# A nanobody against a UBP-type domain

Let's begin with the surface the binder covers: a largely nonpolar patch of strands, an adjoining loop rich in acidic residues, and one side of a short helix. It belongs to our target, a UBP-type domain-containing protein from Actinomycetes. Every structure and binding effect we discuss comes from prediction rather than measurement.

The target: MEILPTGLPDTGPDEPVVTFAMLTCRACGEHGPWVRTDEHEDVHAWDVEHQAATGHSHFYLWTLGRNTARIFRV

The starting nanobody: QVQLVETGGGLVQPGGSLKLSCAASGSSLSWYDVGWYRQAPGKQRELVATMSFTGRTESEDSVKGRFTISRDNAKNTVYLQMNSLKPEDTAVYYCNAEDVLNPGEEYWGQGTQVTVSS

A model of the two together, with the target as the first chain:
């Protein structure tokens, strides 16, 4: 299991802060991919497929940025 | 950062149907919990239906089975399908979006009037 997203930017003072997000299923512990929160691509491909396959609908949202990590029930 | 505009309200007879739309601009609603609220004259604004950013829905008991919230992320739009309308559903309906990544950052539309009258 990948613990951290690939491609995290260097934390130099001039680099923009980018936050990554990942969903984990509260019922079975499966996870989706890390996605960038500043991109406009469909971030819901994994959770839609997971809900359709399993019926599970409750997740944790993990966010990771420079010097921060947070978790939300979603 | 997000602007919301409701449309679709109007006058309808009891038992009729309406579909409300809430078009968002400025940001994608993909990272937002969304919802519909309503306010009748002289009353507090009340929750009608919500949809989490992962698609889970909830509705107030008085509208369950009659109202359905949905969204189309490609059109950046939230909907409220309202069936079997009753006079007590008369209110201004407001769209709401709350940023999941920044809880407490929420946005409201200007509202659309729904009037159910014989």
């Amino acid at each position: 299991m990948e613990i951290l997203p690939t491609g995290l930017p260097d934390t130099g003072p001039d680099e923009p802060v980018v936050t990554f997000a990942m969903l984990t299923c509260r019922a079975c512990g499966e996870h989706g991919p890390w996605v960038r929160t500043d991109e406009h691509e469909d971030v819901h491909a994994w959770d839609v497929e997971h809900q359709a396959a399993t019926g599970h609908s409750h997740f944790y949202l993990w966010t990771l940025g420079r010097n921060t990590a947070r978790i939300f029930r979603v | 950062q997000v602007q919301l505009v409701e449309t679709g309200g109007g006058l309808v007879q009891p038992g009729g149907s309406l579909k409300l739309s809430c078009a968002a601009s400025g940001s994608s609603l993909s990272w937002y919990d969304v919802g519909w609220y309503r306010q009748a004259p002289g009353k507090q604004r009340e929750l009608v239906a919500t949809m989490s950013f992962t698609g889970r829905t909830e509705s107030e008991d008085s509208v369950k089975g009659r109202f359905t919230i949905s969204r189309d992320n490609a059109k950046n739009t939230v909907y409220l399908q309202m069936n079997s309308l009753k006079p007590e559903d008369t209110a201004v309906y407001y769209c709401n979006a709350e940023d999941v990544l920044n809880p407490g950052e929420e946005y409201w539309g200007q509202g659309t009037q729904v009037t159910v009258s014989s």

Numbering runs sequentially along each chain, with no antibody scheme. Each variant is made from, and compared with, the best design so far, which we call the parent sequence.

## The strand face and its neighbors

Against the target, the Phe53His variant is predicted to perform far worse than the parent sequence. The binder's Phe53, in CDR2, rests on target Leu23, His44, Leu61 and Val74. Histidine yields no reliable pose; its smaller, polar ring probably suits this mostly greasy site poorly.

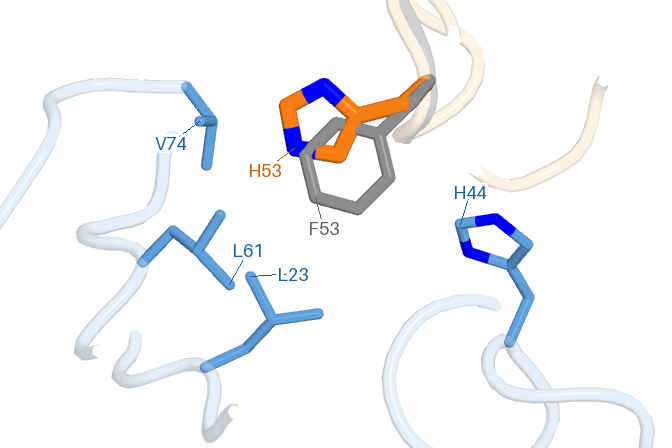
Phe53His overlaid on the parent's pose near Leu23, His44, Leu61 and Val74, with the old side chain gray, the new one orange and target residues blue. In every panel, a dashed line is a polar contact in that particular model; a bond that most other predictions lack is treated as absent in the text.

Introducing Trp31Phe into CDR1 keeps predicted affinity about the same. Tryptophan covers target Ala21, Val35, Thr37 and Val43, and phenylalanine reaches all but Val35. The smaller ring seems sufficient, but without a gain we keep tryptophan.

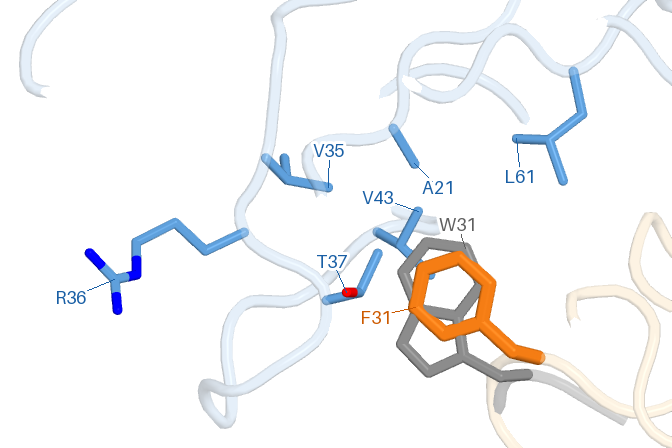
Trp31Phe with target Ala21, Val35, Thr37 and Val43.

Under Leu101Thr, in CDR3, the modelled interface becomes neither stronger nor weaker. Leucine leans on target Thr37, whereas threonine leans on Thr63. One contact apparently replaces the other, and leucine stays.

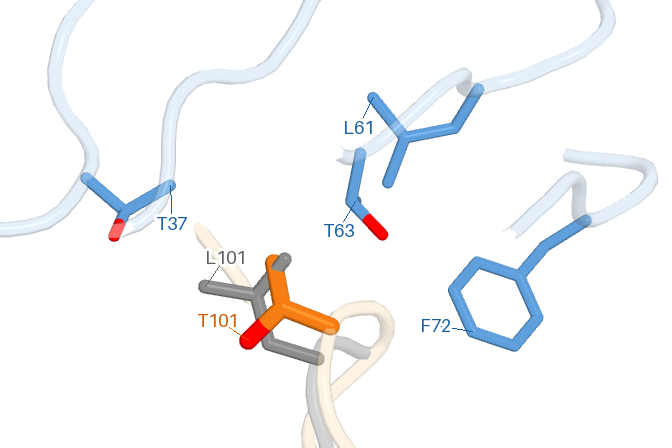
Leu101Thr with target Thr37, Leu61 and Thr63.

The Ser30Asn/Arg56Leu variant is predicted to outperform the parent sequence. In CDR1, Ser30 offers only a backbone hydrogen bond to target His44. Asparagine keeps it, packs against Val43, and bonds to the backbone of Glu39, Glu41 and Val43.

In CDR2, Leu56 gives up arginine's bonds to the target backbone at Ser57 and Val74, but still touches Ser57 and His58, and removes a positive charge near target Arg26. Meanwhile, binder Trp31 gains target Leu61, and binder Thr54 loses Leu23. Either substitution could help, and we carry both forward.

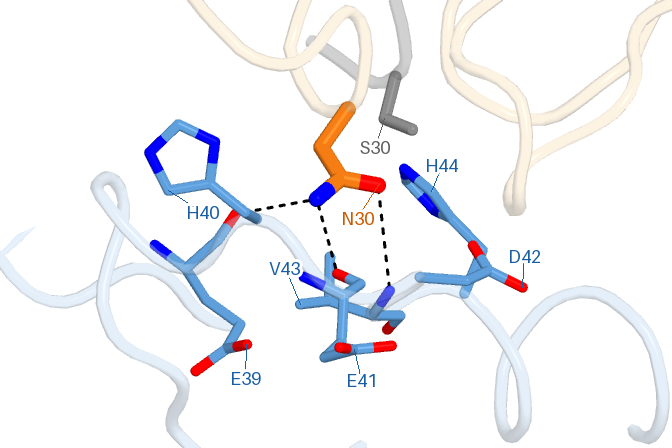
Ser30Asn with the target loop from Glu39 to His44.

Introducing Thr54Ser into CDR2 sharply lowers predicted affinity. Threonine packs against target Phe59, while the serine variant has no dependable pose. Only a methyl group is removed, which suggests that this bit of nonpolar bulk matters.

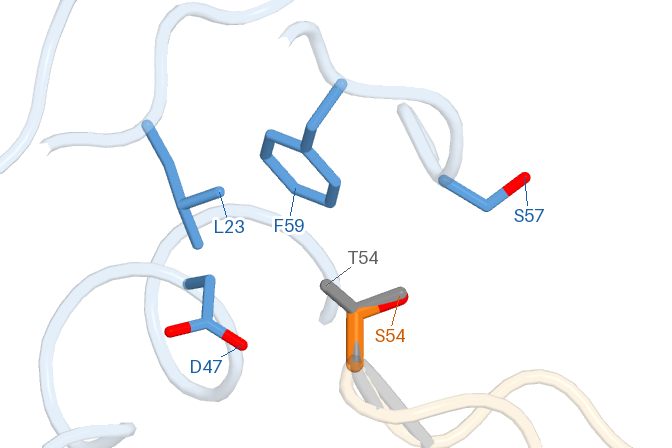
Thr54Ser overlaid on the parent's pose near target Leu23 and Phe59.

Under Trp31Phe, now alongside Asn30 and Leu56, the computed interface becomes stronger. Phenylalanine touches the same target residues as tryptophan, Ala21, Val35, Thr37, Val43 and Leu61, and loses a hydrogen bond to the Thr37 backbone. Those contacts don't explain the gain. But notice that this substitution was neutral earlier, so its value seems to depend on the surrounding sequence. Phe31 joins the parent sequence.

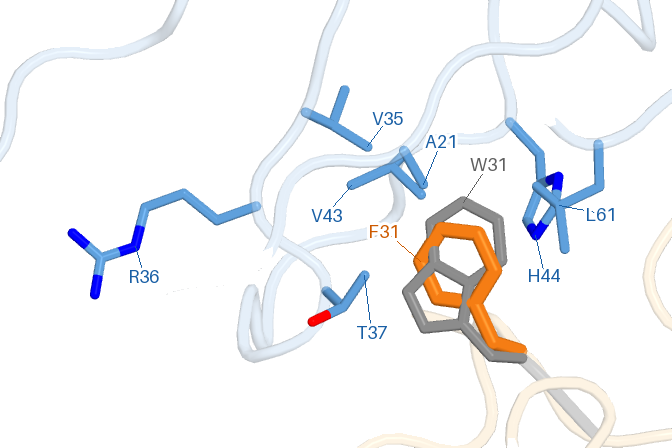
Trp31Phe with target Ala21, Val35, Thr37, Val43 and Leu61.

The Thr54Ile variant is predicted to perform better than the parent sequence. Isoleucine retains the packing on target Phe59 and the backbone bond to Gln51, though not the Leu23 contact threonine makes in this parent's model. In CDR1, binder Asn30 picks up a bond to the Val43 backbone, which comes and goes between models, and Ser28 leaves target His40. Isoleucine branches like threonine but is wholly nonpolar, which plausibly suits an aromatic neighbor. We keep it.

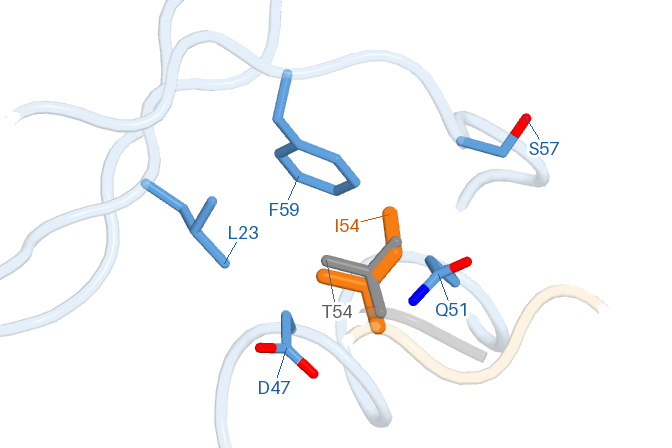
Thr54Ile with target Leu23, Gln51 and Phe59.

## Around the acidic loop

Introducing Ser28Asp/Phe53Asn greatly lowers predicted affinity. In the parent sequence, Ser28 bonds to the backbone of target Glu39, and Phe53 sits on Leu23, His44 and Leu61. The variant has no trustworthy pose. Adding negative charge beside an acidic loop could hurt, as could losing the aromatic ring, and we cannot separate the two.

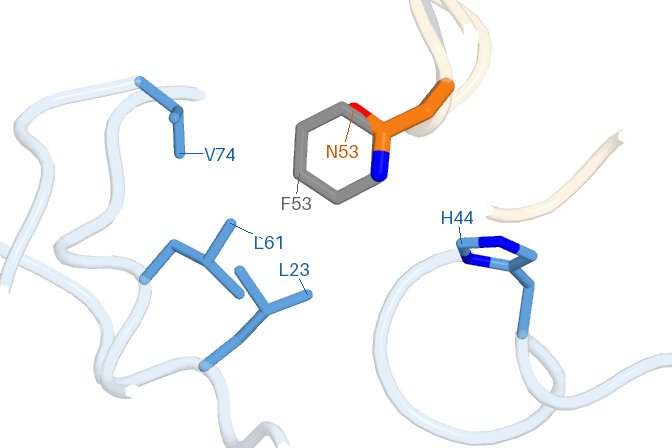
Phe53Asn overlaid on the parent's pose near target Leu23, His44 and Leu61.

Under Ser28Tyr/Asn102His, the modelled interface becomes much weaker. Tyrosine lies against target Glu39 and His40 in place of serine's hydrogen bond, and binder Asn30 loses its bond to the Val43 backbone. Neither residue at CDR3 position 102 touches the target consistently. Suspicion falls on the tyrosine, though this pair cannot establish that.

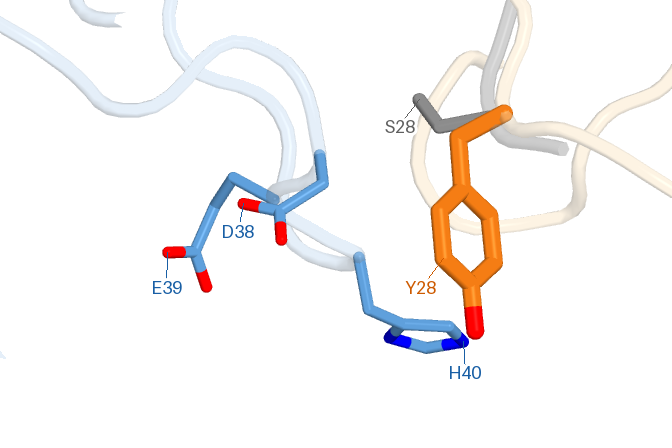
Ser28Tyr with target Asp38, Glu39 and His40.

The Asn30Asp variant is predicted to fare far worse than the parent sequence. Aspartate still packs on target Val43 and keeps the backbone link to His44, but the bonds to the Glu39, Glu41 and Val43 backbone disappear. Binder Ser28 also lets go of Glu39, and framework Asn73 of target Asp42.

Why, with nearly the same shape? Asparagine's amide can donate hydrogen bonds to backbone carbonyls. Aspartate's carboxylate cannot, and the acidic loop probably repels it too.

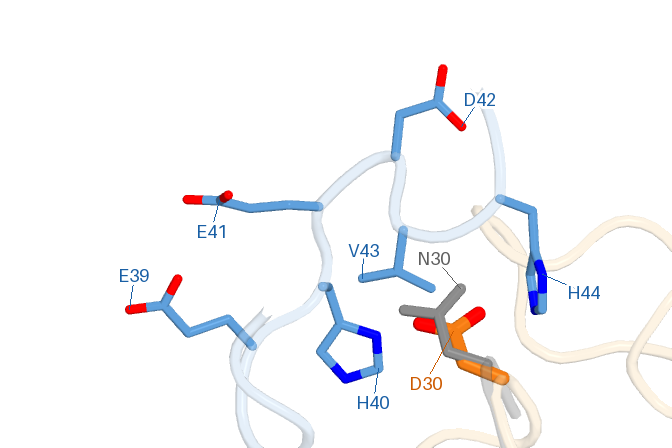
Asn30Asp with the target loop from Glu39 to His44.

## CDR3 and the two sides of the patch

Introducing Asp99Asn into CDR3 leaves predicted affinity essentially unchanged. Neither side chain has a lasting contact with the target, so this charge seems to matter little. Asp99 stays.

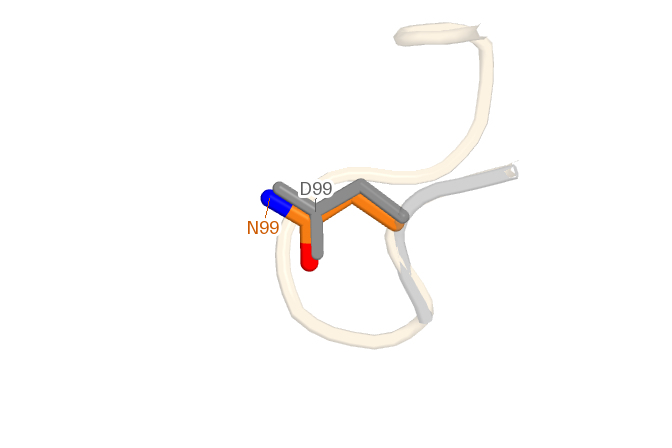
Asp99Asn, with no target residue near enough to draw.

Under Asn30Leu/Ile54Gln, the interface is expected to become much weaker, and no credible pose emerges. Leucine cannot make asparagine's side-chain bonds to the target loop, while glutamine brings a flexible, polar group to where isoleucine meets target Phe59. Either could be responsible.

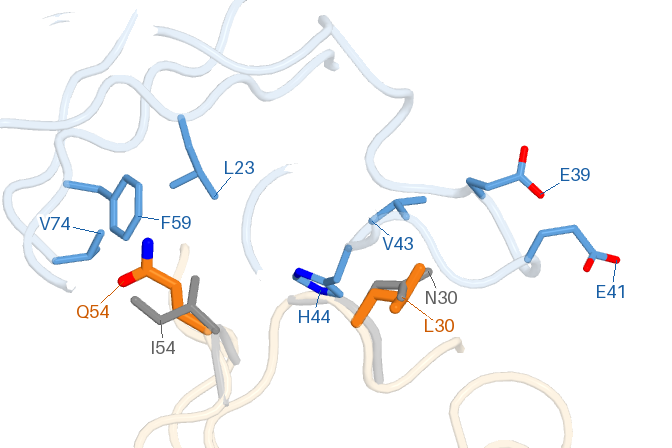
Asn30Leu/Ile54Gln overlaid on the parent's pose near target Glu39, Glu41, Val43 and Phe59.

The Leu101Ser variant is predicted to perform far below the parent sequence. Where leucine packs on target Thr37, serine only grazes Thr37, Leu61 and Thr63, and binder Phe53 loses its packing on His44. Threonine was tolerated here, albeit in an earlier parent, so the site may need at least a little nonpolar bulk.

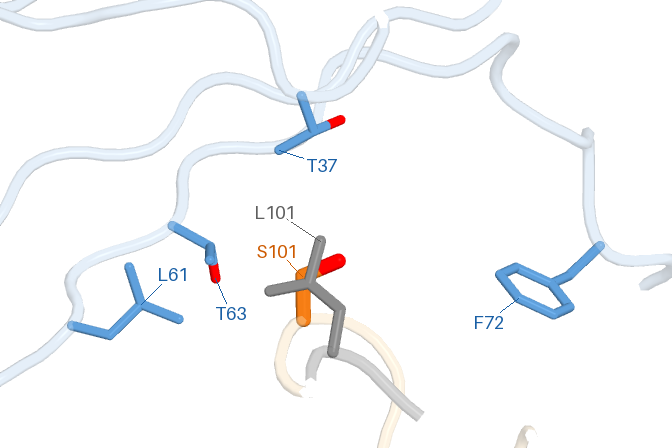
Leu101Ser with target Thr37, Leu61 and Thr63.

Introducing Leu101Glu causes a large fall in predicted affinity. Leucine's contact with target Thr37 gives way to a pose too uncertain to read. Glutamate has size, but its charge is probably costly beside these uncharged target residues.

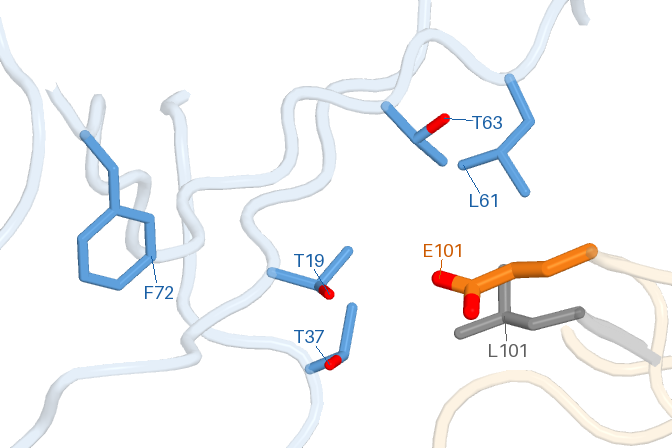
Leu101Glu with target Thr37, Leu61, Thr63 and Phe72.

## The loop backbone and His44

Under Asn30Leu/Phe53Tyr, the computed interface weakens greatly, with no reliable pose. Binder Asn30 and Phe53 both bond to target His44 through their backbones. Leucine removes the amide that grips the loop, and tyrosine adds a hydroxyl near target Leu23 and Leu61. Because they arrive together, we cannot say whether tyrosine alone would be tolerated.

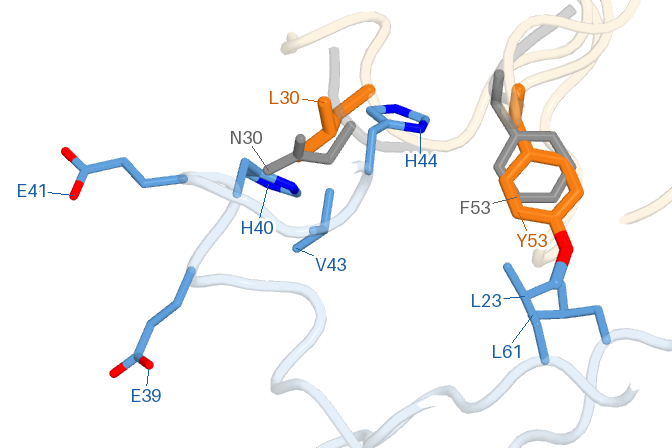
Asn30Leu/Phe53Tyr overlaid on the parent's pose near target Leu23, Val43, His44 and Leu61.

The Ser28Trp variant is predicted to do far worse than the parent sequence. Like tyrosine, tryptophan trades the bond to the Glu39 backbone for packing on target Glu39 and His40, and binder Asn30 again loses its Val43 bond. With a single substitution reproducing that pattern, we can infer that a large ring here disturbs the hold on the loop.

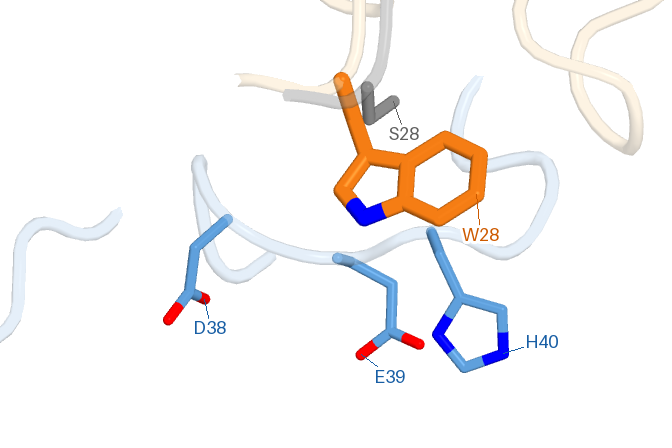
Ser28Trp with target Asp38, Glu39 and His40.

Introducing Asn30Ser, which restores the starting residue, steeply lowers predicted affinity. Serine keeps only the backbone bond to target His44, and a new contact between binder Ser28 and target His40 does not compensate. It is presumably too short to bridge the loop. This isolates Asn30 as important in the present parent, while Leu56's own contribution remains unknown.

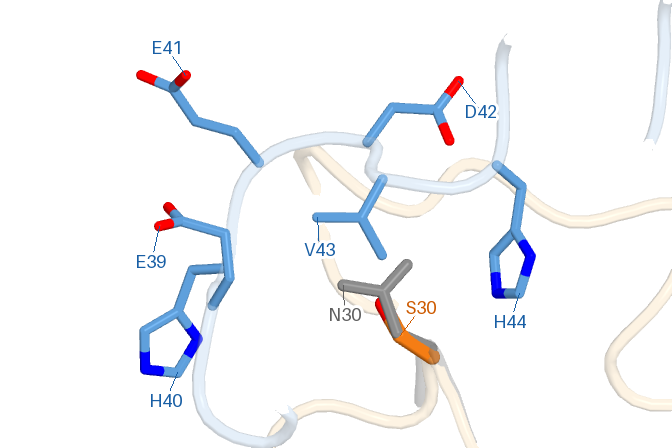
Asn30Ser with the target loop from Glu39 to His44.

## What this surface asks for

The best design overall carries Ser30Asn/Trp31Phe/Thr54Ile/Arg56Leu. It is predicted to bind far better than the starting nanobody, with moderate confidence in the modelled interface.

Its sequence: QVQLVETGGGLVQPGGSLKLSCAASGSSLNFYDVGWYRQAPGKQRELVATMSFIGLTESEDSVKGRFTISRDNAKNTVYLQMNSLKPEDTAVYYCNAEDVLNPGEEYWGQGTQVTVSS

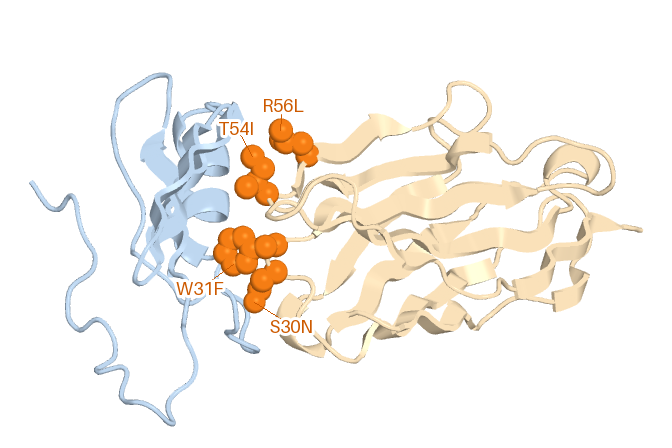
The whole final complex, with the target pale blue, the binder pale orange and side chains that differ from the start as orange spheres.

So what do the predictions favor? At the target's acidic loop, they favor neutral hydrogen-bond donors that reach the backbone: asparagine at binder position 30, for Glu39, Glu41 and Val43, and a small serine at 28, for Glu39.

Across the strands, they favor nonpolar packing: phenylalanine at 31 over target Ala21, Val35, Thr37 and Val43, phenylalanine at 53 over Leu23, His44 and Leu61, and branched isoleucine at 54 against Phe59. Leucine at 101 supplies bulk against target Thr37, and leucine at 56 is at least compatible with the edge near Ser57.

They steer us away from large rings at binder position 28, aspartate or serine at 30, histidine at 53, serine at 54, and serine or glutamate at 101.